A phenylalanine near the C-terminus of the target, a predicted transcriptional regulator from Pseudomonadota, sits where a β-strand meets a patch of hydrophobic helical residues. A 64-residue minibinder is modelled across both surfaces. Nothing here is measured: the structures and the effects on binding all come from computational prediction.

The target sequence is MKNAEQSRCVIGIKGQTPDPDYPVDIWFDSLKSVTNVLSKENQQRLKVIAEQQPQSVTELAALTGRAVSNVSRTLKTLGKYNLVEMLSTKTMLSPKVIHQEFLVAVNNDK

The starting binder sequence is NNEEDRETRYKPVIKDGIDVDVKIVPKRVSGVLRLPLDQLDNLEEKLEKFEELLEEIKREVAAQ

Modelled complex:
């Protein structure tokens, strides 16, 4: 899946009615959960992936100075929220950042 | 009904270092915070300010 065709991600808060102008791509429990998932460490992971384009989990671990197990766990979390996808090559899985921009949509009916 | 400014369109608001689109409709205020990948710094603070901005606008609308 190429990032160029899906450049923005609309984040919605569960329990709120989405606005038709901004259909929600990813639902979070709260604004706090957005902060927890997009932690400072995970933001850095996304930046390294987008800018340095590592070709493997091992390469990403080397670029960040972290153990492969730590990086793998982070990638699973980011993948759960569709922030990262894993692309297969002939020899390795490489992480890719899916979106270039996040839109946090809040609809305060309550 | 509405002047053009009170239509159901989102209007841009830049305040306290955040870039937000806001829409005011009967009974609600809706907002969209824009967060480019390279502007995720201080995310918790940005989300707090976003929430505060929407609450401020909601109070202003309710006072009319």
């Amino acid at each position: 899946m190429k990032n160029a065709e899906q450049s923005r991600c609309v984040i919605g808060i569960k329990g709120q009615t989405p606005d038709p102008d901004y259909p929600v791509d990813i639902w979070f429990d709260s604004l706090k959960s957005v902060t927890n998932v997009l932690s400072k460490e995970n933001q850095q992971r996304l930046k390294v992936i987008a800018e340095q384009q590592p070709q493997s989990v091992t390469e990403l671990a080397a670029l960040t100075g972290r153990a492969v197990s730590n990086v793998s766990r982070t990638l699973k979390t980011l993948g759960k929220y569709n922030l990262v996808e894993m692309l297969s090559t002939k020899t390795m899985l490489s992480p890719k950042v899916i979106h270039q921009e996040f839109l946090v949509a809040v609809n305060n009916d309550k | 009904n509405n002047e053009e400014d009170r239509e159901t369109r989102y209007k841009p608001v830049i305040k306290d270092g955040i870039d937000v689109d806001v829409k005011i409709v009967p009974k609600r205020v809706s907002g969209v915070l824009r967060l480019p990948l390279d502007q995720l710094d201080n995310l918790e603070e940005k989300l707090e300010k976003f929430e505060e901005l929407l609450e401020e606008i909601k109070r202003e609308v309710a006072a009319q």

That phenylalanine is the target's F102. The binder's second strand runs beside it, with G31, L33 and L35 forming backbone hydrogen bonds to target V106, V104 and F102. The binder's helix covers target L31, V34, L38, V104 and V106. Each candidate is built on the best design so far and compared with it. Edited residues always belong to the binder, and the residues they touch to the target.

The first candidate combines D5→N and R6→L, at loop positions clear of the target, with K58→S in the helix, where lysine grazes N108. Introducing them brings no real shift in predicted binding. None of the new side chains holds a contact, and the loss of a salt bridge between binder E44 and target K32 carries no evident net cost.

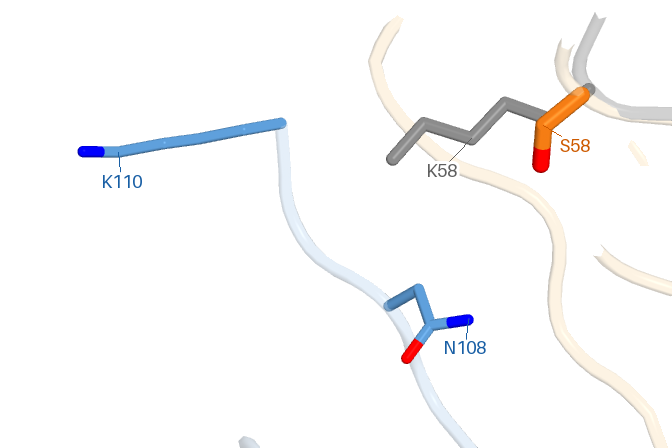
K58→S near target N108 and K110, with the old side chain in gray, the new one in orange and target residues in blue. Only one of the repeated predictions is pictured each time, with dashes for its possible hydrogen bonds; the text follows the consensus of the predictions, so the two can differ.

The second candidate pairs K58→S with E55→D, at a helix position that makes no lasting contact. Against the best design so far, it roughly ties on predicted affinity. D55 stays off the target, while S58 now touches K110. Shortening these side chains seems to matter little at the rim of the site.

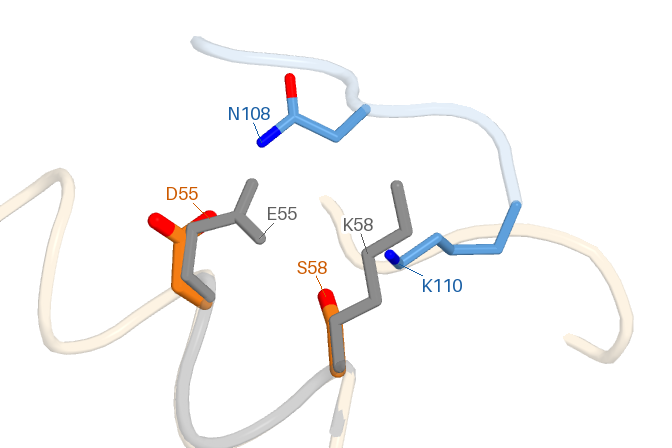
K58→S and E55→D, shown with target N108 and K110.

Next come two loop edits, P12→R away from the target and D41→Q where aspartate brushes Q43. The predicted outlook for binding is neutral. R12 finds no partner and Q41 remains a glancing contact. Binder Y10 loses its hold on target D19 and Y22, which suggests that this contact is dispensable.

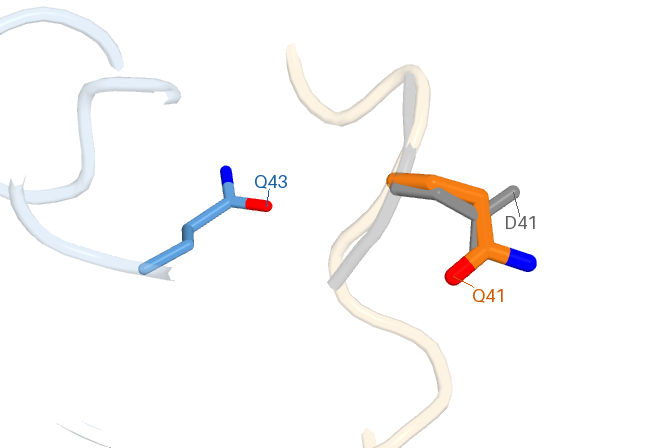
D41→Q beside target Q43.

D5→N and E55→D are then tried together, both replacing acidic residues that stand apart from the target. Predicted binding is preserved. Neither replacement reaches the interface, so such conservative edits probably have little to act on.

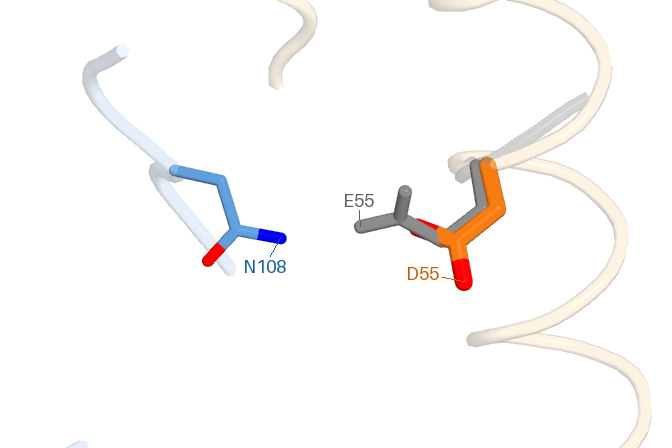
E55→D, shown with target N108.

The fifth candidate carries S30→Q, L33→I and D41→N. On the strand, S30 hydrogen-bonds to N107 and L33 pairs with the backbone of V104, while D41 skims Q43. The edits yield about the same predicted binding. Q30 trades the hydrogen bond for packing, and N41 still skims Q43. I33 keeps the pairing and adds side-chain contact with V104, but binder L47 and F50 lose theirs, so the packing may simply be redistributed.

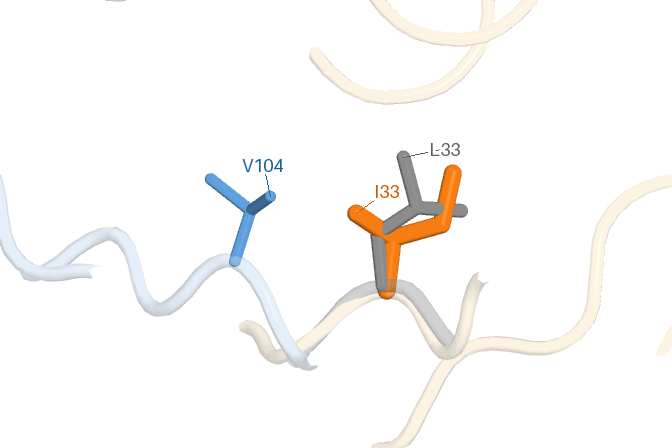
L33→I beside target V104.

G31→P, V32→W and L35→H all fall on the pairing strand. G31 bonds to the backbone of V106, V32 rests against Y22, L103 and A105, and L35 both pairs with and packs against F102. This candidate loses heavily on predicted affinity, and the model cannot place it reliably on the target. Proline lacks the amide hydrogen used in strand pairing, tryptophan may be too large, and histidine makes a greasy contact polar. Any of these could be responsible.

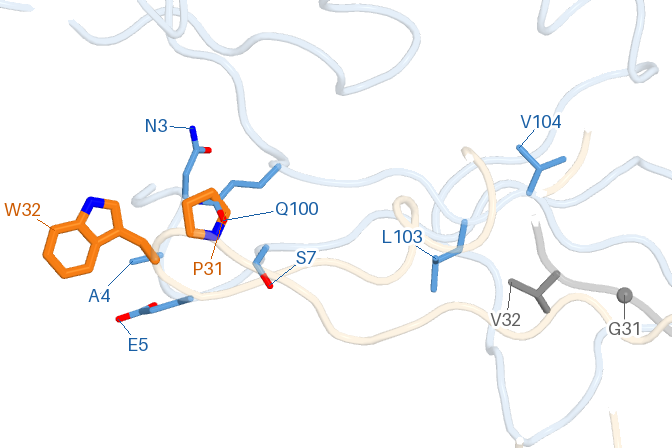
V32→W and G31→P laid onto the earlier design's pose, with target N3, A4, E5, S7, Q100, L103 and V104.

The seventh candidate makes L33→M at the residue paired with V104, Q39→M in a loop off the interface, and E51→R where the helix leans on L31. The computed outlook is neutral. M33 keeps the backbone bond, M39 touches nothing steadily, and R51 still lies against L31. Since charge reversal is tolerated, position 51 probably contacts L31 through the aliphatic stem common to both residues.

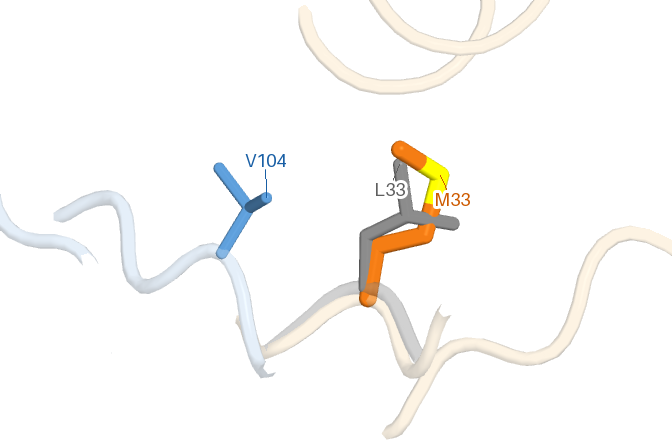
L33→M beside target V104.

K15→Y and N42→G, at loop positions that do not engage the target, are combined with K58→S, which removes the lysine grazing N108. Binding is predicted to improve, and this becomes the best design so far, with all three edits carried forward. None of the new residues makes a lasting contact. Instead, binder K27 gains a backbone bond to target K110, and binder R28 bonds to the backbone of T17 and lies against N107. Because K58→S appeared earlier without benefit, the loop edits may help indirectly, perhaps through the binder's conformation, but the contacts do not establish how.

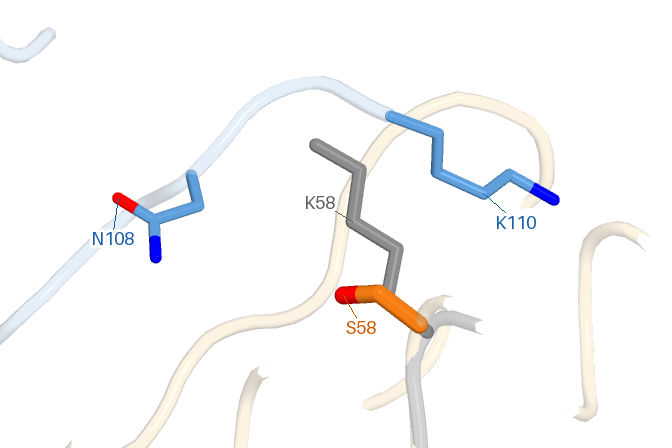
K58→S, shown with target N108 and K110.

L37→Y and L40→F enlarge two leucines in the loop after the strand. L37 touches L46 and pairs with the backbone of Q100, while L40 lies against Q43 and F102. Introducing the rings produces a decline in predicted binding. Y37 keeps the pairing but moves from L46 to A50, and F40 spreads onto L38 and L46 while losing leucine's backbone hydrogen bond to Q43. The rings may be crowding a space that leucine already fills.

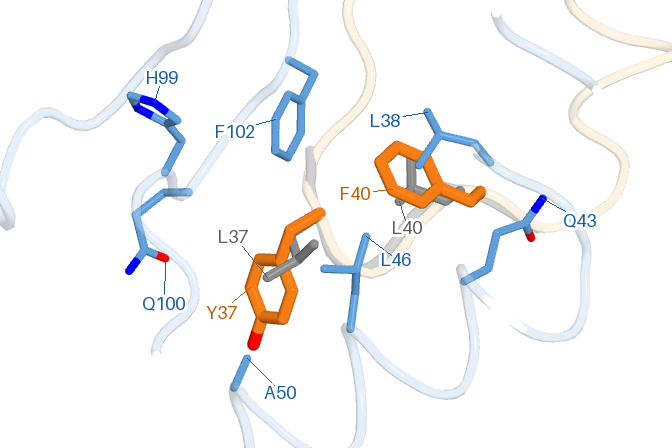
L37→Y and L40→F among target L38, Q43, L46, A50, H99, Q100 and F102.

The tenth candidate joins D5→N, remote from the interface, to L54→I, where the helix meets V106. It wins on predicted affinity and becomes the best design so far, so both edits are kept. I54 still touches V106, binder S58 gains a hydrogen bond to target N108, and binder R28 settles against target T17. D5→N featured in two neutral candidates, making isoleucine the likelier contributor, although it is not tested alone. Its branching may seat this end of the helix more snugly.

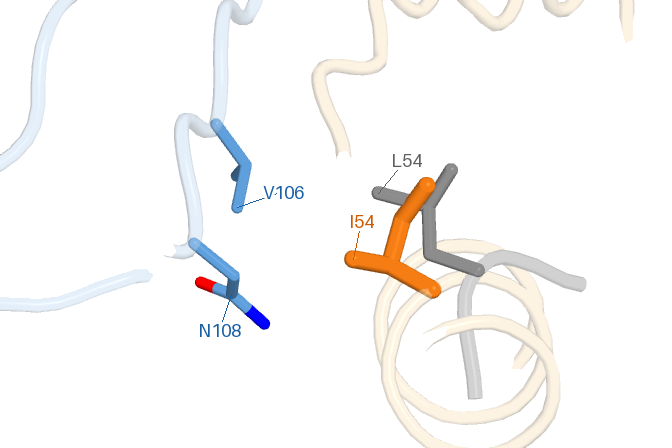
L54→I beside target V106 and N108.

L40→F returns alongside F50→M. L40 contacts Q43 and F102, and F50 covers V104 and V106 from the helix. The predicted outlook is strongly negative. F40 also reaches L38, L46 and K47, and M50 keeps the same partners, but binder K27 and R28 release target K110 and T17. Extra bulk at 40 and the loss of a rigid ring at 50 may together shift the binder.

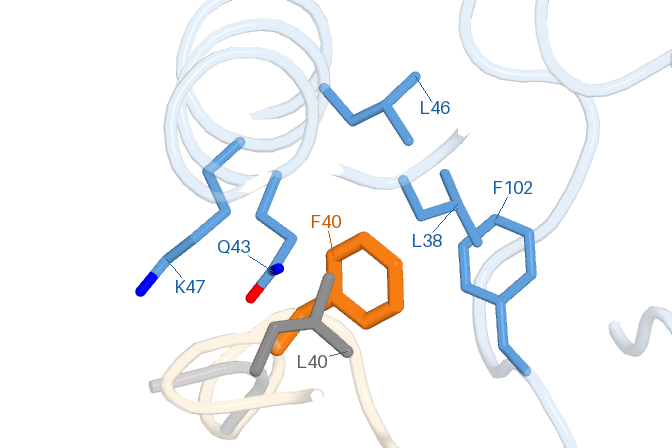
L40→F among target L38, Q43, L46, K47 and F102.

The twelfth candidate contains K23→N, L35→F and L43→Y. K23, on the first strand, forms salt bridges with D19 and D21, L35 sits against F102, and L43 meets L38 from the helix. Predicted binding is severely impaired. N23 only brushes D19, F35 extends to L38 and V104, and Y43 adds Q43, while binder L40 loses target F102. Both the missing charge and crowding around F102 are plausible causes.

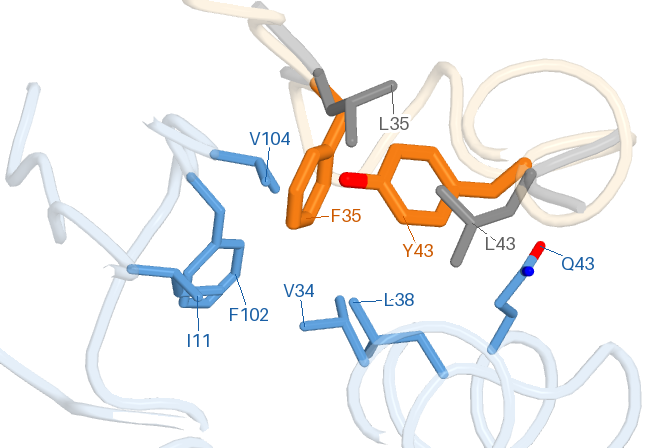
L35→F and L43→Y with target I11, V34, L38, Q43, F102 and V104.

L37→Q, L43→F and I54→V alter the residues touching Q100, L38 and V106, respectively. Together they bring a steep decline in predicted binding. Q37 keeps its backbone bond and reaches V97, F43 adds V34 and Q43, and V54 stays on V106. No partner is lost at these positions, so the contacts offer no clear explanation. A polar residue at 37, a ring at 43 or thinner packing at 54 could each fit less well.

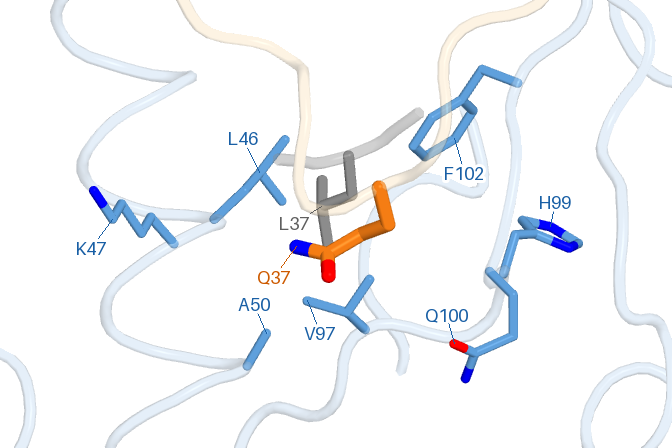
L37→Q with target L46, K47, A50, V97, H99, Q100 and F102.

The next candidate combines K27→L, R28→F and L43→Y. K27 pairs with the backbone of K110, and L43 touches L38. R28 forms a salt bridge with D109, bonds to the backbone of T17 and lies along N107. The candidate loses by a wide margin on predicted affinity. L27 retains the pairing, but F28 merely rests on D109, unable to replace arginine's polar bonds. Y43 again adds Q43, and this recurring ring may share the blame.

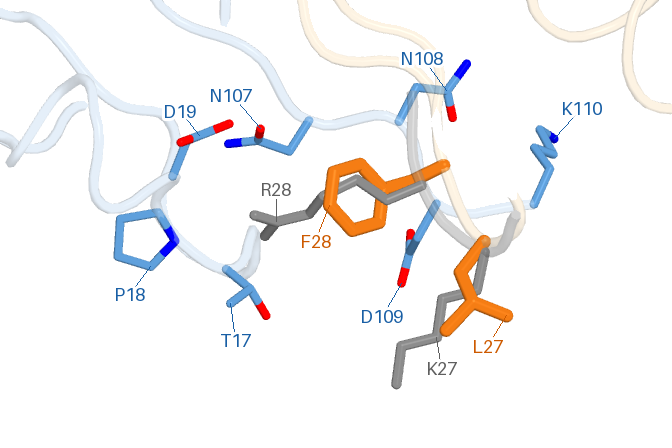
R28→F and K27→L with target T17, P18, D19, N107, N108, D109 and K110.

R34→A removes a strand side chain that hydrogen-bonds to Y22 and lies across L103, and L43→I reshapes the contact with L38. The computed outlook is negative. A34 only skims E101, F102 and L103, and binder Y10 leaves target D19 and Y22, while I43 still meets L38. Alanine probably leaves the target strand less well covered, though the branching at 43 may also contribute.

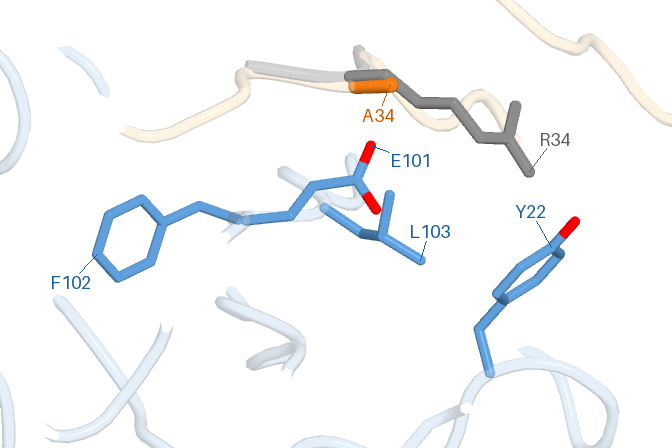
R34→A with target Y22, E101, F102 and L103.

The sixteenth candidate makes S30→T, L33→I and S58→A. The serines hydrogen-bond to N107 and N108, respectively, and L33 pairs with V104. Binding is predicted to be impaired. T30 keeps its bond, and I33 again touches V104 as binder L47 loses it. A58 contacts N108 but cannot hydrogen-bond through its side chain. As L33→I was tolerated before, that missing hydroxyl or the added branch at 30 is the more natural suspect.

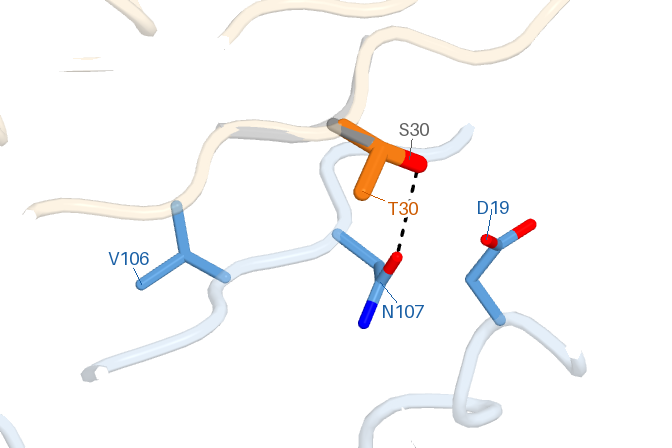
S30→T with target D19, V106 and N107.

R28→A, R34→E and E51→W replace the arginine linking T17 and D109, the arginine spanning Y22 and L103, and the glutamate on L31. The result is a large decline in predicted binding. A28 retains only a touch on D109, E34 loses Y22 and brings its negative charge close to E101, and W51 extends to V106 and N108. Stripping positive charge from this acidic surface is probably costly, although the tryptophan cannot be excluded.

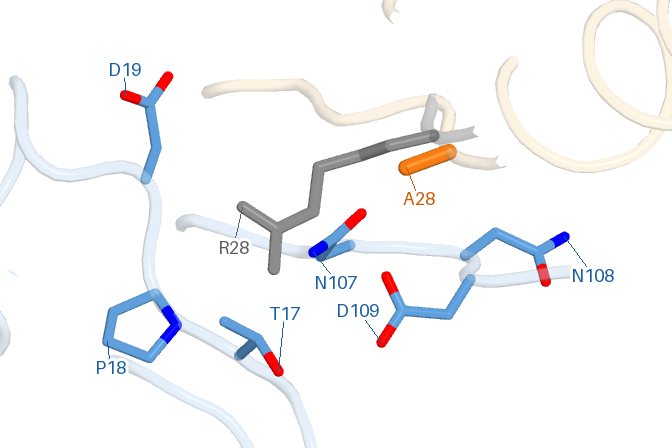
R28→A with target T17, P18, D19, N107, N108 and D109.

S30→L, R34→W and E51→D change the residues that engage N107, Y22 with L103, and L31, respectively. Against the best design so far, this candidate loses on predicted affinity. L30 gives up the hydrogen bond and spreads onto D19 and Y22, W34 swaps a bond to Y22 for one to E101, and D51 stays on L31. Binder R28 loses target T17 and N107, possibly displaced by the nearby leucine.

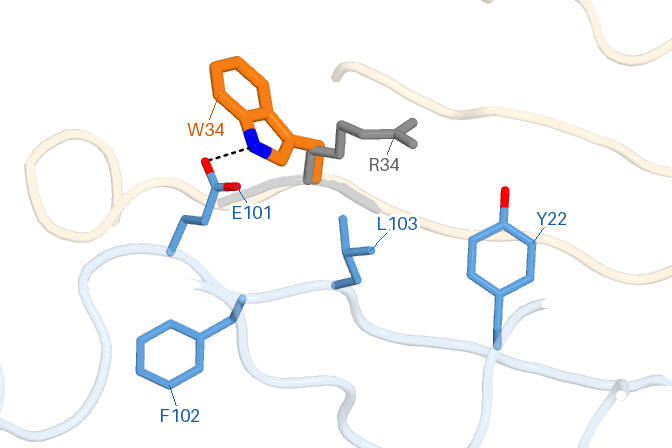
R34→W with target Y22, E101, F102 and L103.

V29→G, at a strand residue paired with the backbone of N108, is tried with E51→W at the contact with L31. The predicted outlook is strongly negative. G29 keeps the pairing and W51 again reaches V106 and N108, but binder K27 and R28 detach from target K110 and T17. Glycine may loosen the strand, or the bulky indole may push its end out of place.

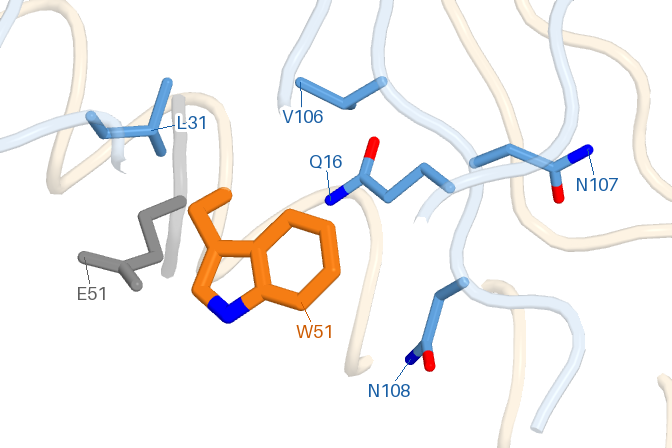
E51→W with target Q16, L31, V106, N107 and N108.

The best design overall is the tenth candidate, carrying D5→N, K15→Y, N42→G, L54→I and K58→S. Its interface is modelled with confidence, and it is predicted to bind far better than the starting design.

Its sequence is NNEENRETRYKPVIYDGIDVDVKIVPKRVSGVLRLPLDQLDGLEEKLEKFEELIEEISREVAAQ

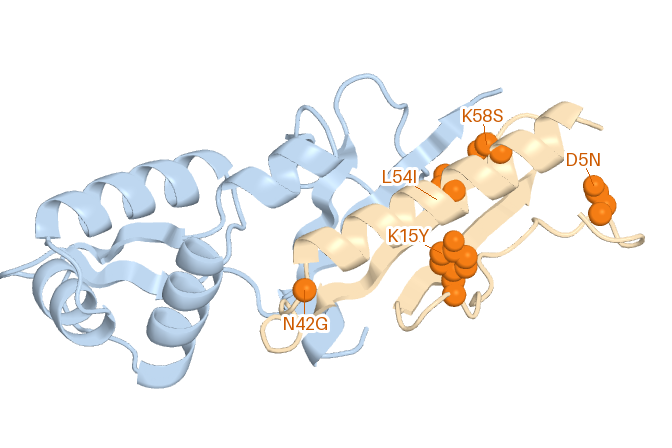
The final complex, with the target in pale blue, the binder in pale orange and side chains that differ from the start as orange spheres.

For this target, the predictions favor a binder that pairs with the backbone from Q100 to K110, using positions 27, 29, 31, 33, 35 and 37. Around that pairing they favor moderate aliphatic side chains: binder V32 against target Y22, L103 and A105, and leucines at 35, 37, 40 and 43 around target F102 and L38. From the helix, binder L47, F50 and I54 cover target V104 and V106, while a long, flexible glutamate or arginine at 51 suits target L31.

The polar margin appears to suit positive residues, with binder K23 facing target D19 and D21, R28 between T17 and D109, and R34 reaching Y22. Serines at 30 and 58 supply hydrogen bonds to target N107 and N108. Most edits were tested in groups, so individual preferences remain inferences. With that caution, the predictions argue against proline or glycine substitutions in the pairing strand, removal of those positive charges, and aromatic rings at 35, 37, 40, 43 or 51, where touching more of the target repeatedly accompanies weaker modelled binding.